A binder for this histidine kinase from Caldicellulosiruptor had to recognise two kinds of surface at once. The site offered nonpolar side chains on helices and, beside them, strands where aliphatic groups lay among lysines, an arginine and carboxylates. The chemical problem was to cover nonpolar surface while leaving charges and exposed backbone with either water or a suitable partner.

Target sequence: MNELSLYILDLVQNSIEAGATFVKIEIVEDLENDIFLISIEDNGRGIPKELINEVTNPFYTTRKTRKVGLGLALASQLAKDCNGKLIIDSSENGTKVKIKLQHSHIDRPPIGNIVDTLLLLVCGTPDVDFVYVHRIDKKEFVFDTNKLKSALGEGVPLNLPSVQEFIKEELSRGLSNLFGGANFND

Starting minibinder, 63 residues: QPPPDGEDDEIAEILRRLAAAFKDSVVDLEEDPEARARYLADMAEWRRLFGDDDDYFRYRVVN

Computed backbone of the complex, before any changes:
Amino acid sequence: MNELSLYILDLVQNSIEAGATFVKIEIVEDLENDIFLISIEDNGRGIPKELINEVTNPFYTTRKTRKVGLGLALASQLAKDCNGKLIIDSSENGTKVKIKLQHSHIDRPPIGNIVDTLLLLVCGTPDVDFVYVHRIDKKEFVFDTNKLKSALGEGVPLNLPSVQEFIKEELSRGLSNLFGGANFND
Amino acid sequence: QPPPDGEDDEIAEILRRLAAAFKDSVVDLEEDPEARARYLADMAEWRRLFGDDDDYFRYRVVN
Repeated sequence: MNELSLYILDLVQNSIEAGATFVKIEIVEDLENDIFLISIEDNGRGIPKELINEVTNPFYTTRKTRKVGLGLALASQLAKDCNGKLIIDSSENGTKVKIKLQHSHIDRPPIGNIVDTLLLLVCGTPDVDFVYVHRIDKKEFVFDTNKLKSALGEGVPLNLPSVQEFIKEELSRGLSNLFGGANFND
Repeated sequence: QPPPDGEDDEIAEILRRLAAAFKDSVVDLEEDPEARARYLADMAEWRRLFGDDDDYFRYRVVN
């Protein structure tokens, strides 16, 4: 994978396959301390106990659950490659994946097209509630689909083209404001 | 700016509600005590999980 947004997409897709109805995606960029943090939290079924010790192994079996283990193994390798750590906290009440990277590491992929990734998830799985939080230094951007659904009211679908355009524009505008007008895909 | 045609008036009202709901989506942590409190709690949790002087490469599964 050549973008962090694709790692995030894989991890969130695991949450959705686990039956999550809520997913929180968090990025924290602490430039002063050279830290890049990624967190994916869900309320799904959690990682099965028989798989917990094997989910970070890239040679985990070719069974139907291989896709779940591959995403976590790639995230584990990302953490290793970027002078970082990965922690997985999982139970029958949900899963939290936390990744710490060295922000300036030469092998750290760019964030990539996070707007398109979020749009795909929000519009493609409308029954799941998403919260996206992105912090850089002393600024914070929050996109919460419960605010979106509450403002739409009953009976207005997320797939209305004008609503999808709003979501794309709000994500783009919020991230642009967060980066002070700089390119947020880096 | 006035809304477009009649049925487009409903879409325009929806978009106005959405814009109002999201107008403060980027905040300055120095000027928003609630956002700062959440940030500090998050950073304390990250420090608790990863430690101050731990090695960079560590796997941890917690149930």

The binder laid its first helix against the target's helices, paired a short strand with a target strand, and placed its second helix and tail over the sheet. Each trial made substitutions in the parent, the best design up to that point. All structures and binding effects described here were computed, and however plausible, none was measured.

## Trial 1: Positions 4 and 29

P to L at position 4, with L to I at position 29, was predicted to be helpful. Position 4 made no lasting contact in either form. In the loop after the binder's strand, I29 kept the backbone hydrogen bond to target K138 and extended its packing to R135. The second helix also gained salt bridges to target K24 and D89, while the tail lost some backbone pairing, so the source of the benefit was uncertain. Both substitutions were carried forward.

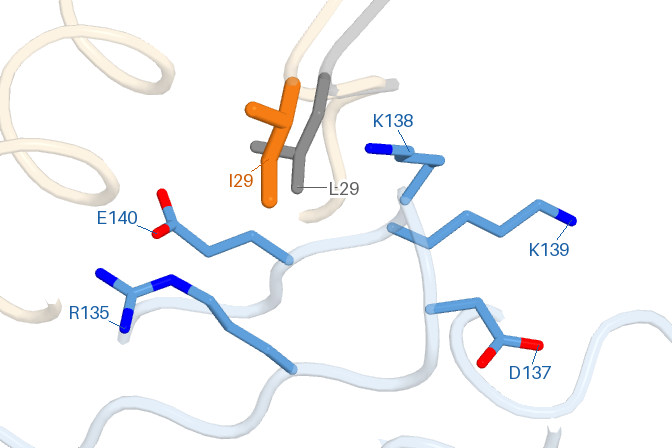
L to I at position 29 is shown near target R135, K138 and E140, with the old side chain gray, the new one orange and target residues blue. Only one of the repeated predictions is pictured each time, with dashes for its possible hydrogen bonds; the discussion ignores those that don't recur across predictions.

## Trial 2: Positions 18 and 21

L to V at position 18 and A to I at position 21 were together predicted to be neutral. In the first helix, the shorter V18 lost target L148 but still met A151, L152 and F166. I21, like the alanine, only grazed target K147 and A151. Much the same nonpolar patch stayed covered, and the parent was retained.

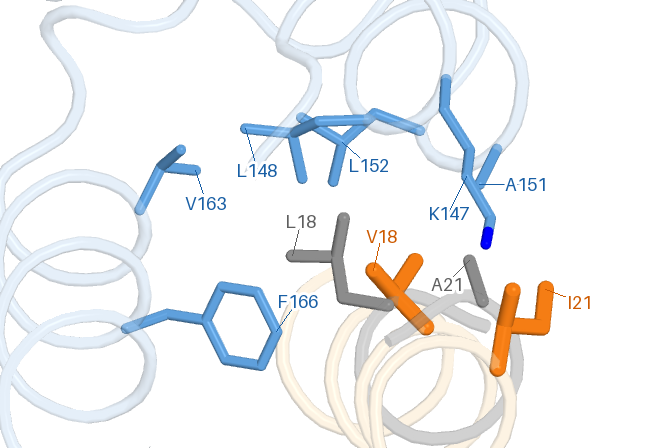
L to V at position 18 and A to I at position 21 appear with target K147, L148, A151, L152 and F166.

## Trial 3: Positions 3, 11 and 61

With P to L at position 3, I to E at position 11 and V to I at position 61, the modelled interaction got weaker. L3 found no stable partner, and I61 in the tail merely brushed the target. E11, in the first helix, gained a hydrogen bond to target S162, which may not have repaid the cost of desolvating a carboxylate. Binder Y56 also lost contact with target D30.

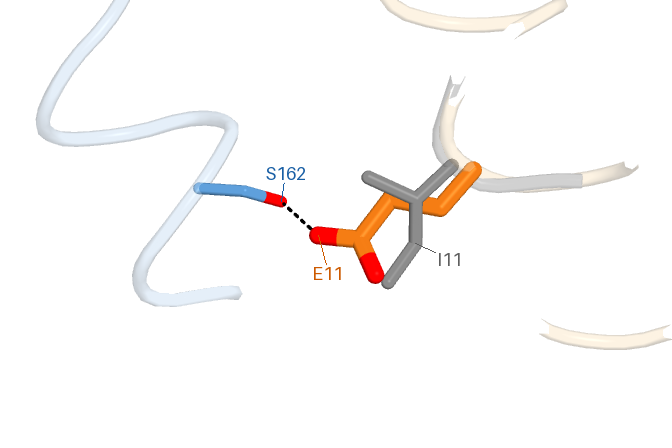
I to E at position 11 is shown beside target S162.

## Trial 4: Positions 25 and 54

S to Y at position 25 and D to Y at position 54 were predicted to be deleterious as a pair. Just before the binder's strand, S25 had hydrogen-bonded to target E170 and the backbone of V142, whereas tyrosine kept only the packing on F141. In the tail, Y54 reached target D30, I35 and L37 but gave up the salt bridge to K100. The added aromatic surface apparently did not make up for these polar pairings.

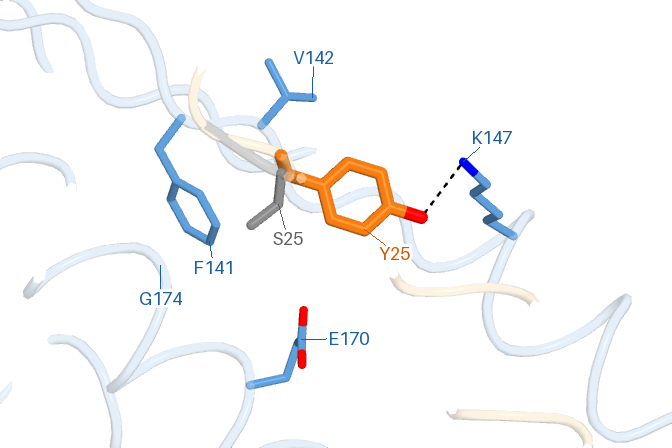
S to Y at position 25 appears near target F141, V142 and E170.

## Trial 5: Positions 19 and 22

A to M at position 19, with F to V at position 22, was predicted to be harmful. In the first helix, M19 settled against target F166, but V22 lost the contacts that the ring had made with F143, K147 and L148, and the binder shifted. Valine was probably too short to fill this space.

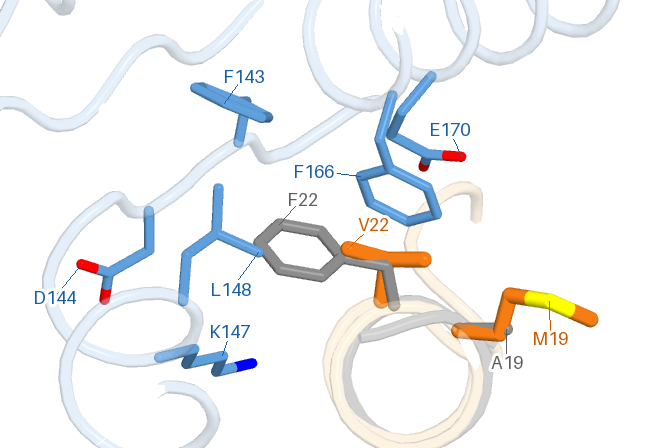
F to V at position 22 and A to M at position 19 are shown with target F143, L148, F166 and E170.

## Trial 6: Positions 45 and 46

After E to A at position 45 and W to L at position 46, the modelled interaction got much weaker. In the parent's second helix, E45 had paired with target K96, and W46 had covered L37, I38, S39, K98 and I99. The variant could not be placed reliably, so its contacts were unknown. Loss of the broad indole was a plausible cause, inseparable here from loss of the charge.

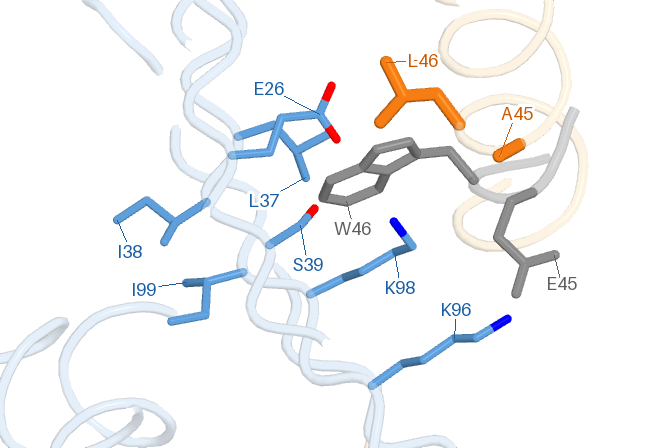
W to L at position 46 and E to A at position 45 appear with target L37, K96, K98 and I99.

## Trial 7: Positions 14 and 29

I to Y at position 14 and I to H at position 29 were jointly predicted to be harmful. Y14 widened the first helix's contact from target V156 to L152, S162 and V163. H29 hydrogen-bonded to target K138 but no longer rested on R135 or E140, and the second helix lost salt bridges to K24 and K96. An aliphatic group at 29 may have better suited the methylene stems of its charged neighbours.

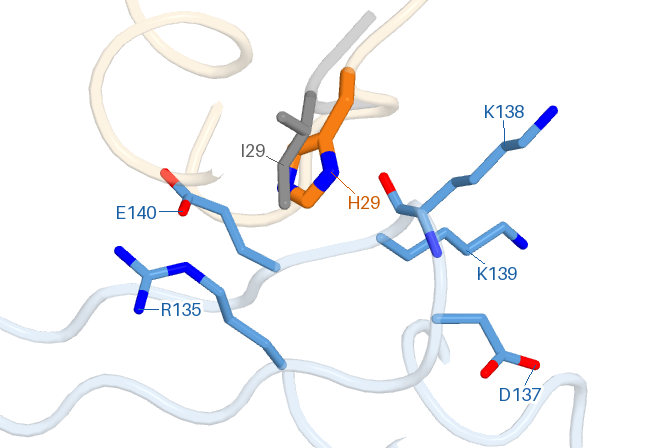
I to H at position 29 is shown beside target R135, K138 and E140.

## Trial 8: Positions 46 and 57

W to Q at position 46, with F to I at position 57, made the modelled interaction weaker. Of the tryptophan's partners, Q46 kept only target L37. The binder shifted, and tail residue 57 moved from target L37 to T56. As in trial 6, a smaller side chain at 46 seemed unable to seat the helix as the indole had.

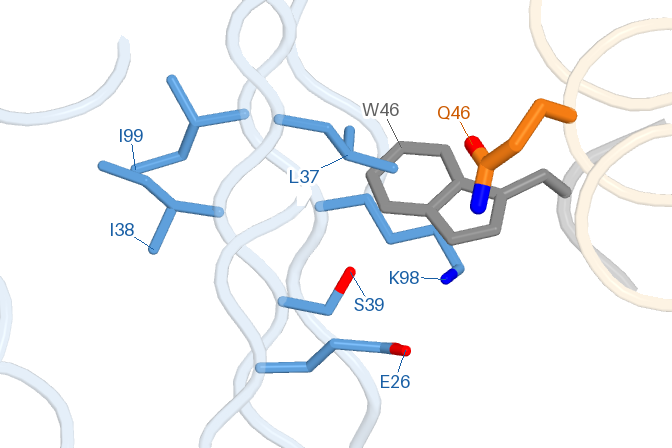
W to Q at position 46 appears with target L37, I38, S39, K98 and I99.

## Trial 9: Positions 3, 21 and 49

P to L at position 3, A to I at position 21 and L to M at position 49 were together predicted to be beneficial. L3 had no persistent contact, while I21 now lay against target K147 and A151. In the second helix, M49 kept target D89 and K98 and added I87, I88 and K96. Methionine's flexible reach was a likely contributor, although no variant isolated it. All three substitutions passed into the new parent.

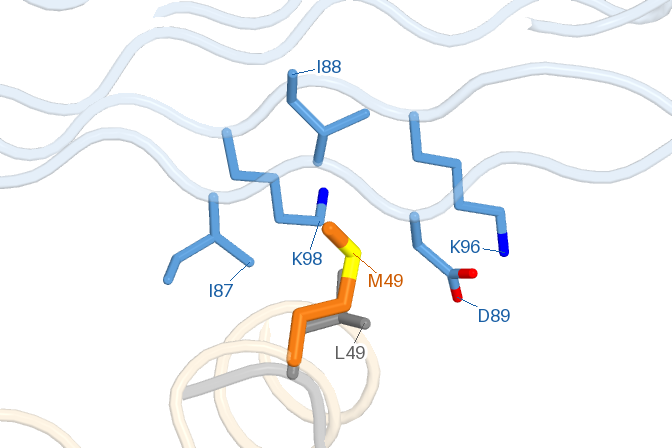
L to M at position 49 is shown with target I87, I88, D89, K96 and K98.

## Trial 10: Positions 38 and 56

R to Q at position 38, with Y to T at position 56, was predicted to be deleterious. Uncharged Q38, in the second helix, lost the salt bridge to target E140. In the tail, Y56 had hydrogen-bonded to target D30 and covered N33 and I35, whereas threonine met K100 instead. Either loss could have mattered.

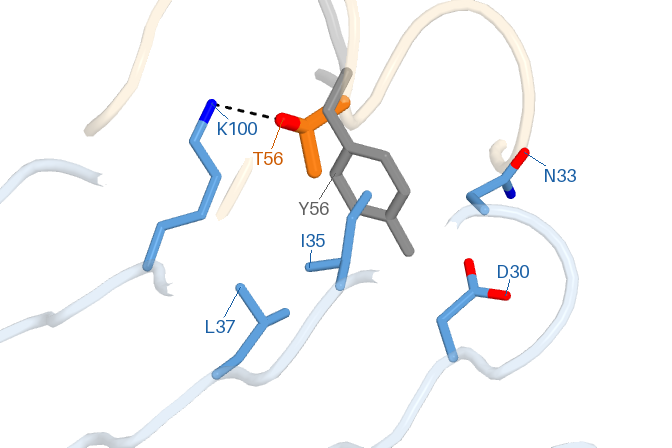
Y to T at position 56 appears near target D30, N33, I35 and K100.

## Trial 11: Positions 26, 35 and 38

With V to I at position 26, A to Y at position 35 and R to H at position 38, the modelled interaction got far weaker. On the binder's strand, I26 kept target F141 and L178 but lost G174. Y35 scarcely reached target E140, and H38 did not maintain the salt bridge to it. The binder shifted and its D42 parted from target K24, suggesting a wider disturbance of charge pairing.

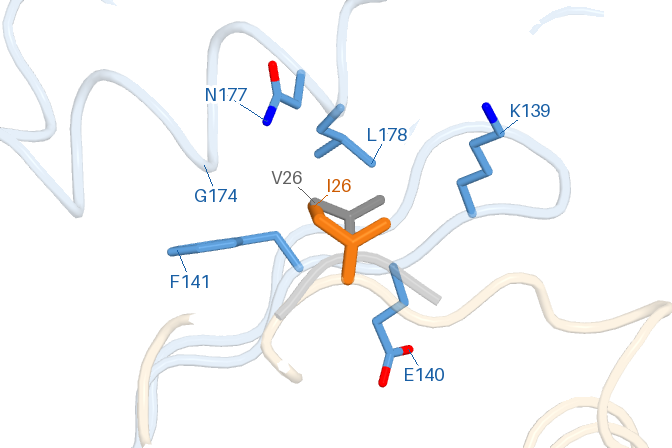
V to I at position 26 is shown with target F141, G174 and L178.

## Trial 12: Positions 11, 38 and 56

I to S at position 11, R to D at position 38 and Y to E at position 56 were predicted to be very harmful in combination. S11 made no lasting contact, D38 lost the salt bridge to target E140, and E56 left the patch around target D30 as the binder moved. Carboxylates at positions that had faced acidic residues were probably repelled.

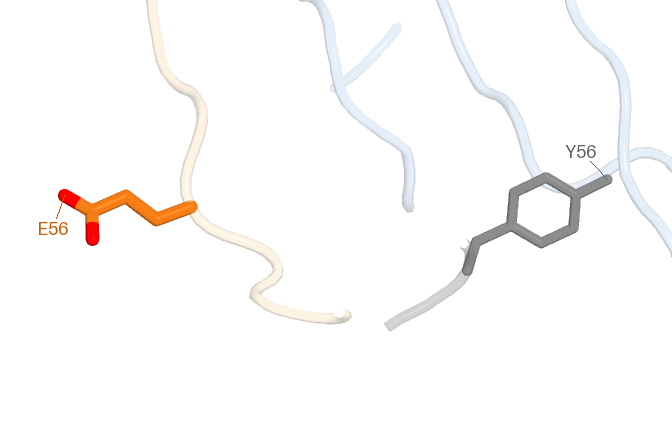
Y to E at position 56 is shown with the old binder laid onto the new pose and no target residue near enough to draw.

## Trial 13: Positions 35 and 50

A to G at position 35, with F to M at position 50, was predicted to be strongly deleterious. The direct contacts did not explain this: A35 had hardly touched the target, and M50 kept the ring's partners, target K85, I87, K98 and K100, while adding I99. Glycine may have destabilised the second helix, or a rigid ring may have suited the lysine stems better.

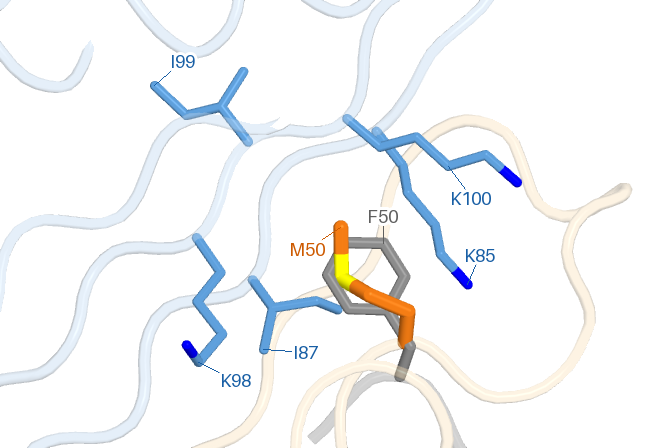
F to M at position 50 appears among target K85, I87, K98, I99 and K100.

## Trial 14: Positions 14 and 18

After I to G at position 14 and L to V at position 18, the modelled interaction got stronger. G14 gave up target V156, but binder I11 took over that contact, while binder E10 and L15 reached target G155 and V163, respectively. V18 retained target L148, L152 and F166. Smaller side chains perhaps let the first helix settle closer. Since V18 had been part of a neutral pair in trial 2, the benefit may have required G14. Both substitutions were kept.

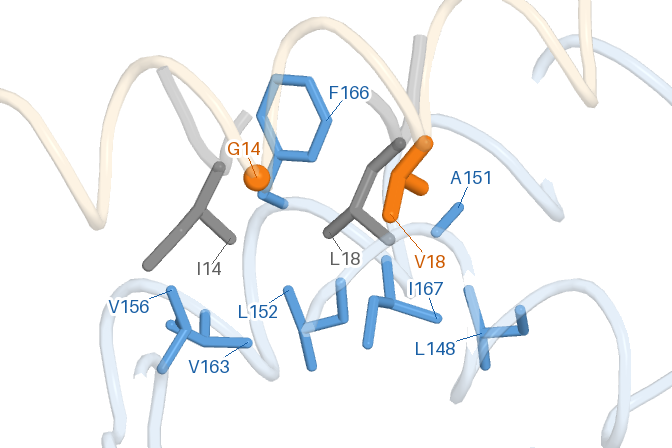
L to V at position 18 and I to G at position 14 are shown with target L148, L152, V156 and F166.

## Trial 15: Positions 22, 27 and 57

F to L at position 22, V to I at position 27 and F to Y at position 57 were together predicted to be severely harmful. I27 preserved the backbone bond to target E140. However, L22 lost target F141, other contacts along the first helix lapsed, and residue 57 moved from target L37 to K80. With trial 5, this suggested a need for aromatic bulk at 22, though neither trial tested that position alone.

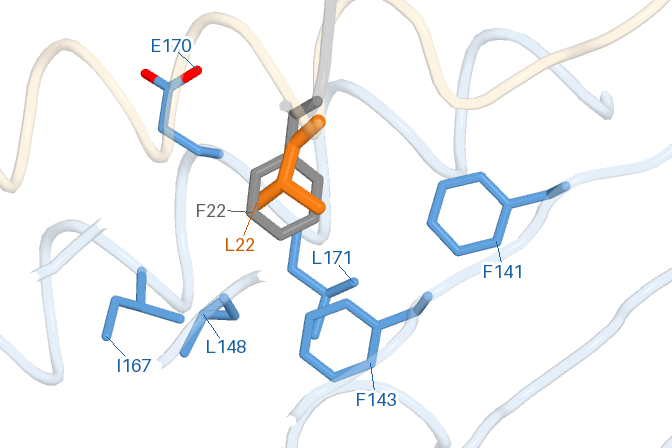
F to L at position 22 appears with target F141, F143, E170 and L171.

## Trial 16: Positions 30 and 39

E to Y at position 30, with Y to W at position 39, was predicted to be harmless but no improvement. In the loop, Y30 still lay on target K138 but lacked the salt bridge. In the second helix, W39 kept target R135 and added V28. Gain and loss may have cancelled, and the parent stood.

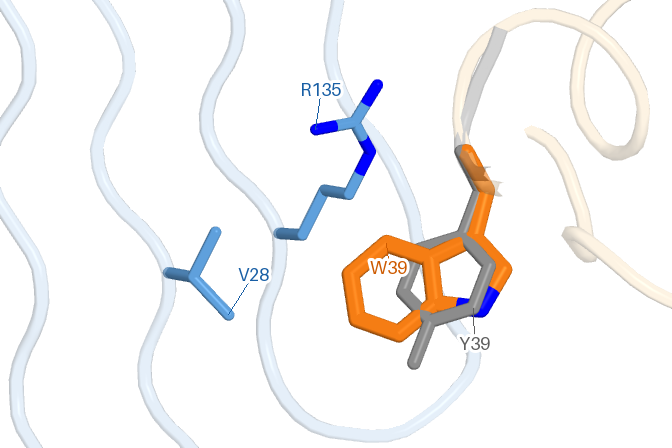
Y to W at position 39 is shown beside target V28 and R135.

## The resulting design

The best design came from trial 14 and was predicted to bind far better than the start, with a confidently modelled interface. It differed from the start in carrying L3, L4, G14, V18, I21, I29 and M49.

Final sequence: QPLLDGEDDEIAEGLRRVAAIFKDSVVDIEEDPEARARYLADMAEWRRMFGDDDDYFRYRVVN

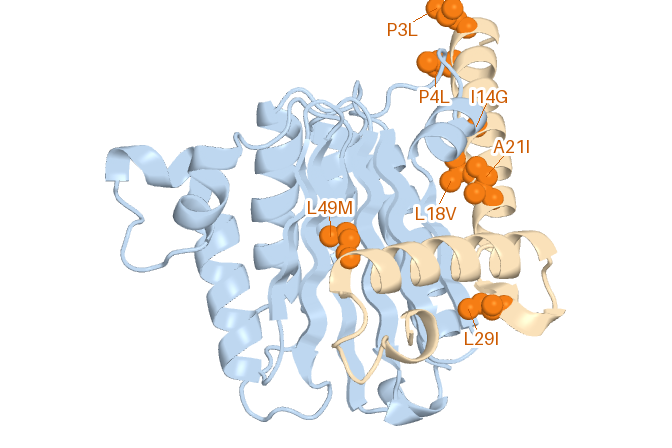
The whole final complex is shown with the target pale blue, the binder pale orange and side chains that differ from the start as orange spheres.

Because substitutions always came in groups, preferences at single positions remained inferences. Against the target's helices, the predictions favored aliphatic side chains at binder positions 11, 15, 18 and 21, little bulk at 14, and phenylalanine at 22. Along target K138 to V142, they favored backbone pairing through binder S25, V27 and I29. Over the sheet, they favored aromatic W46 and F50, flexible M49, and Y56 and F57 in the tail, bordered by complementary charges, notably binder R38 opposite target E140 and binder D42 opposite K24 and R135.

The predictions disfavored designs that shrank the rings at 22, 46, 50 or 56, removed the positive charge at 38, put a polar group at 11, or traded backbone hydrogen bonds and salt bridges for bulk at 25 and 54.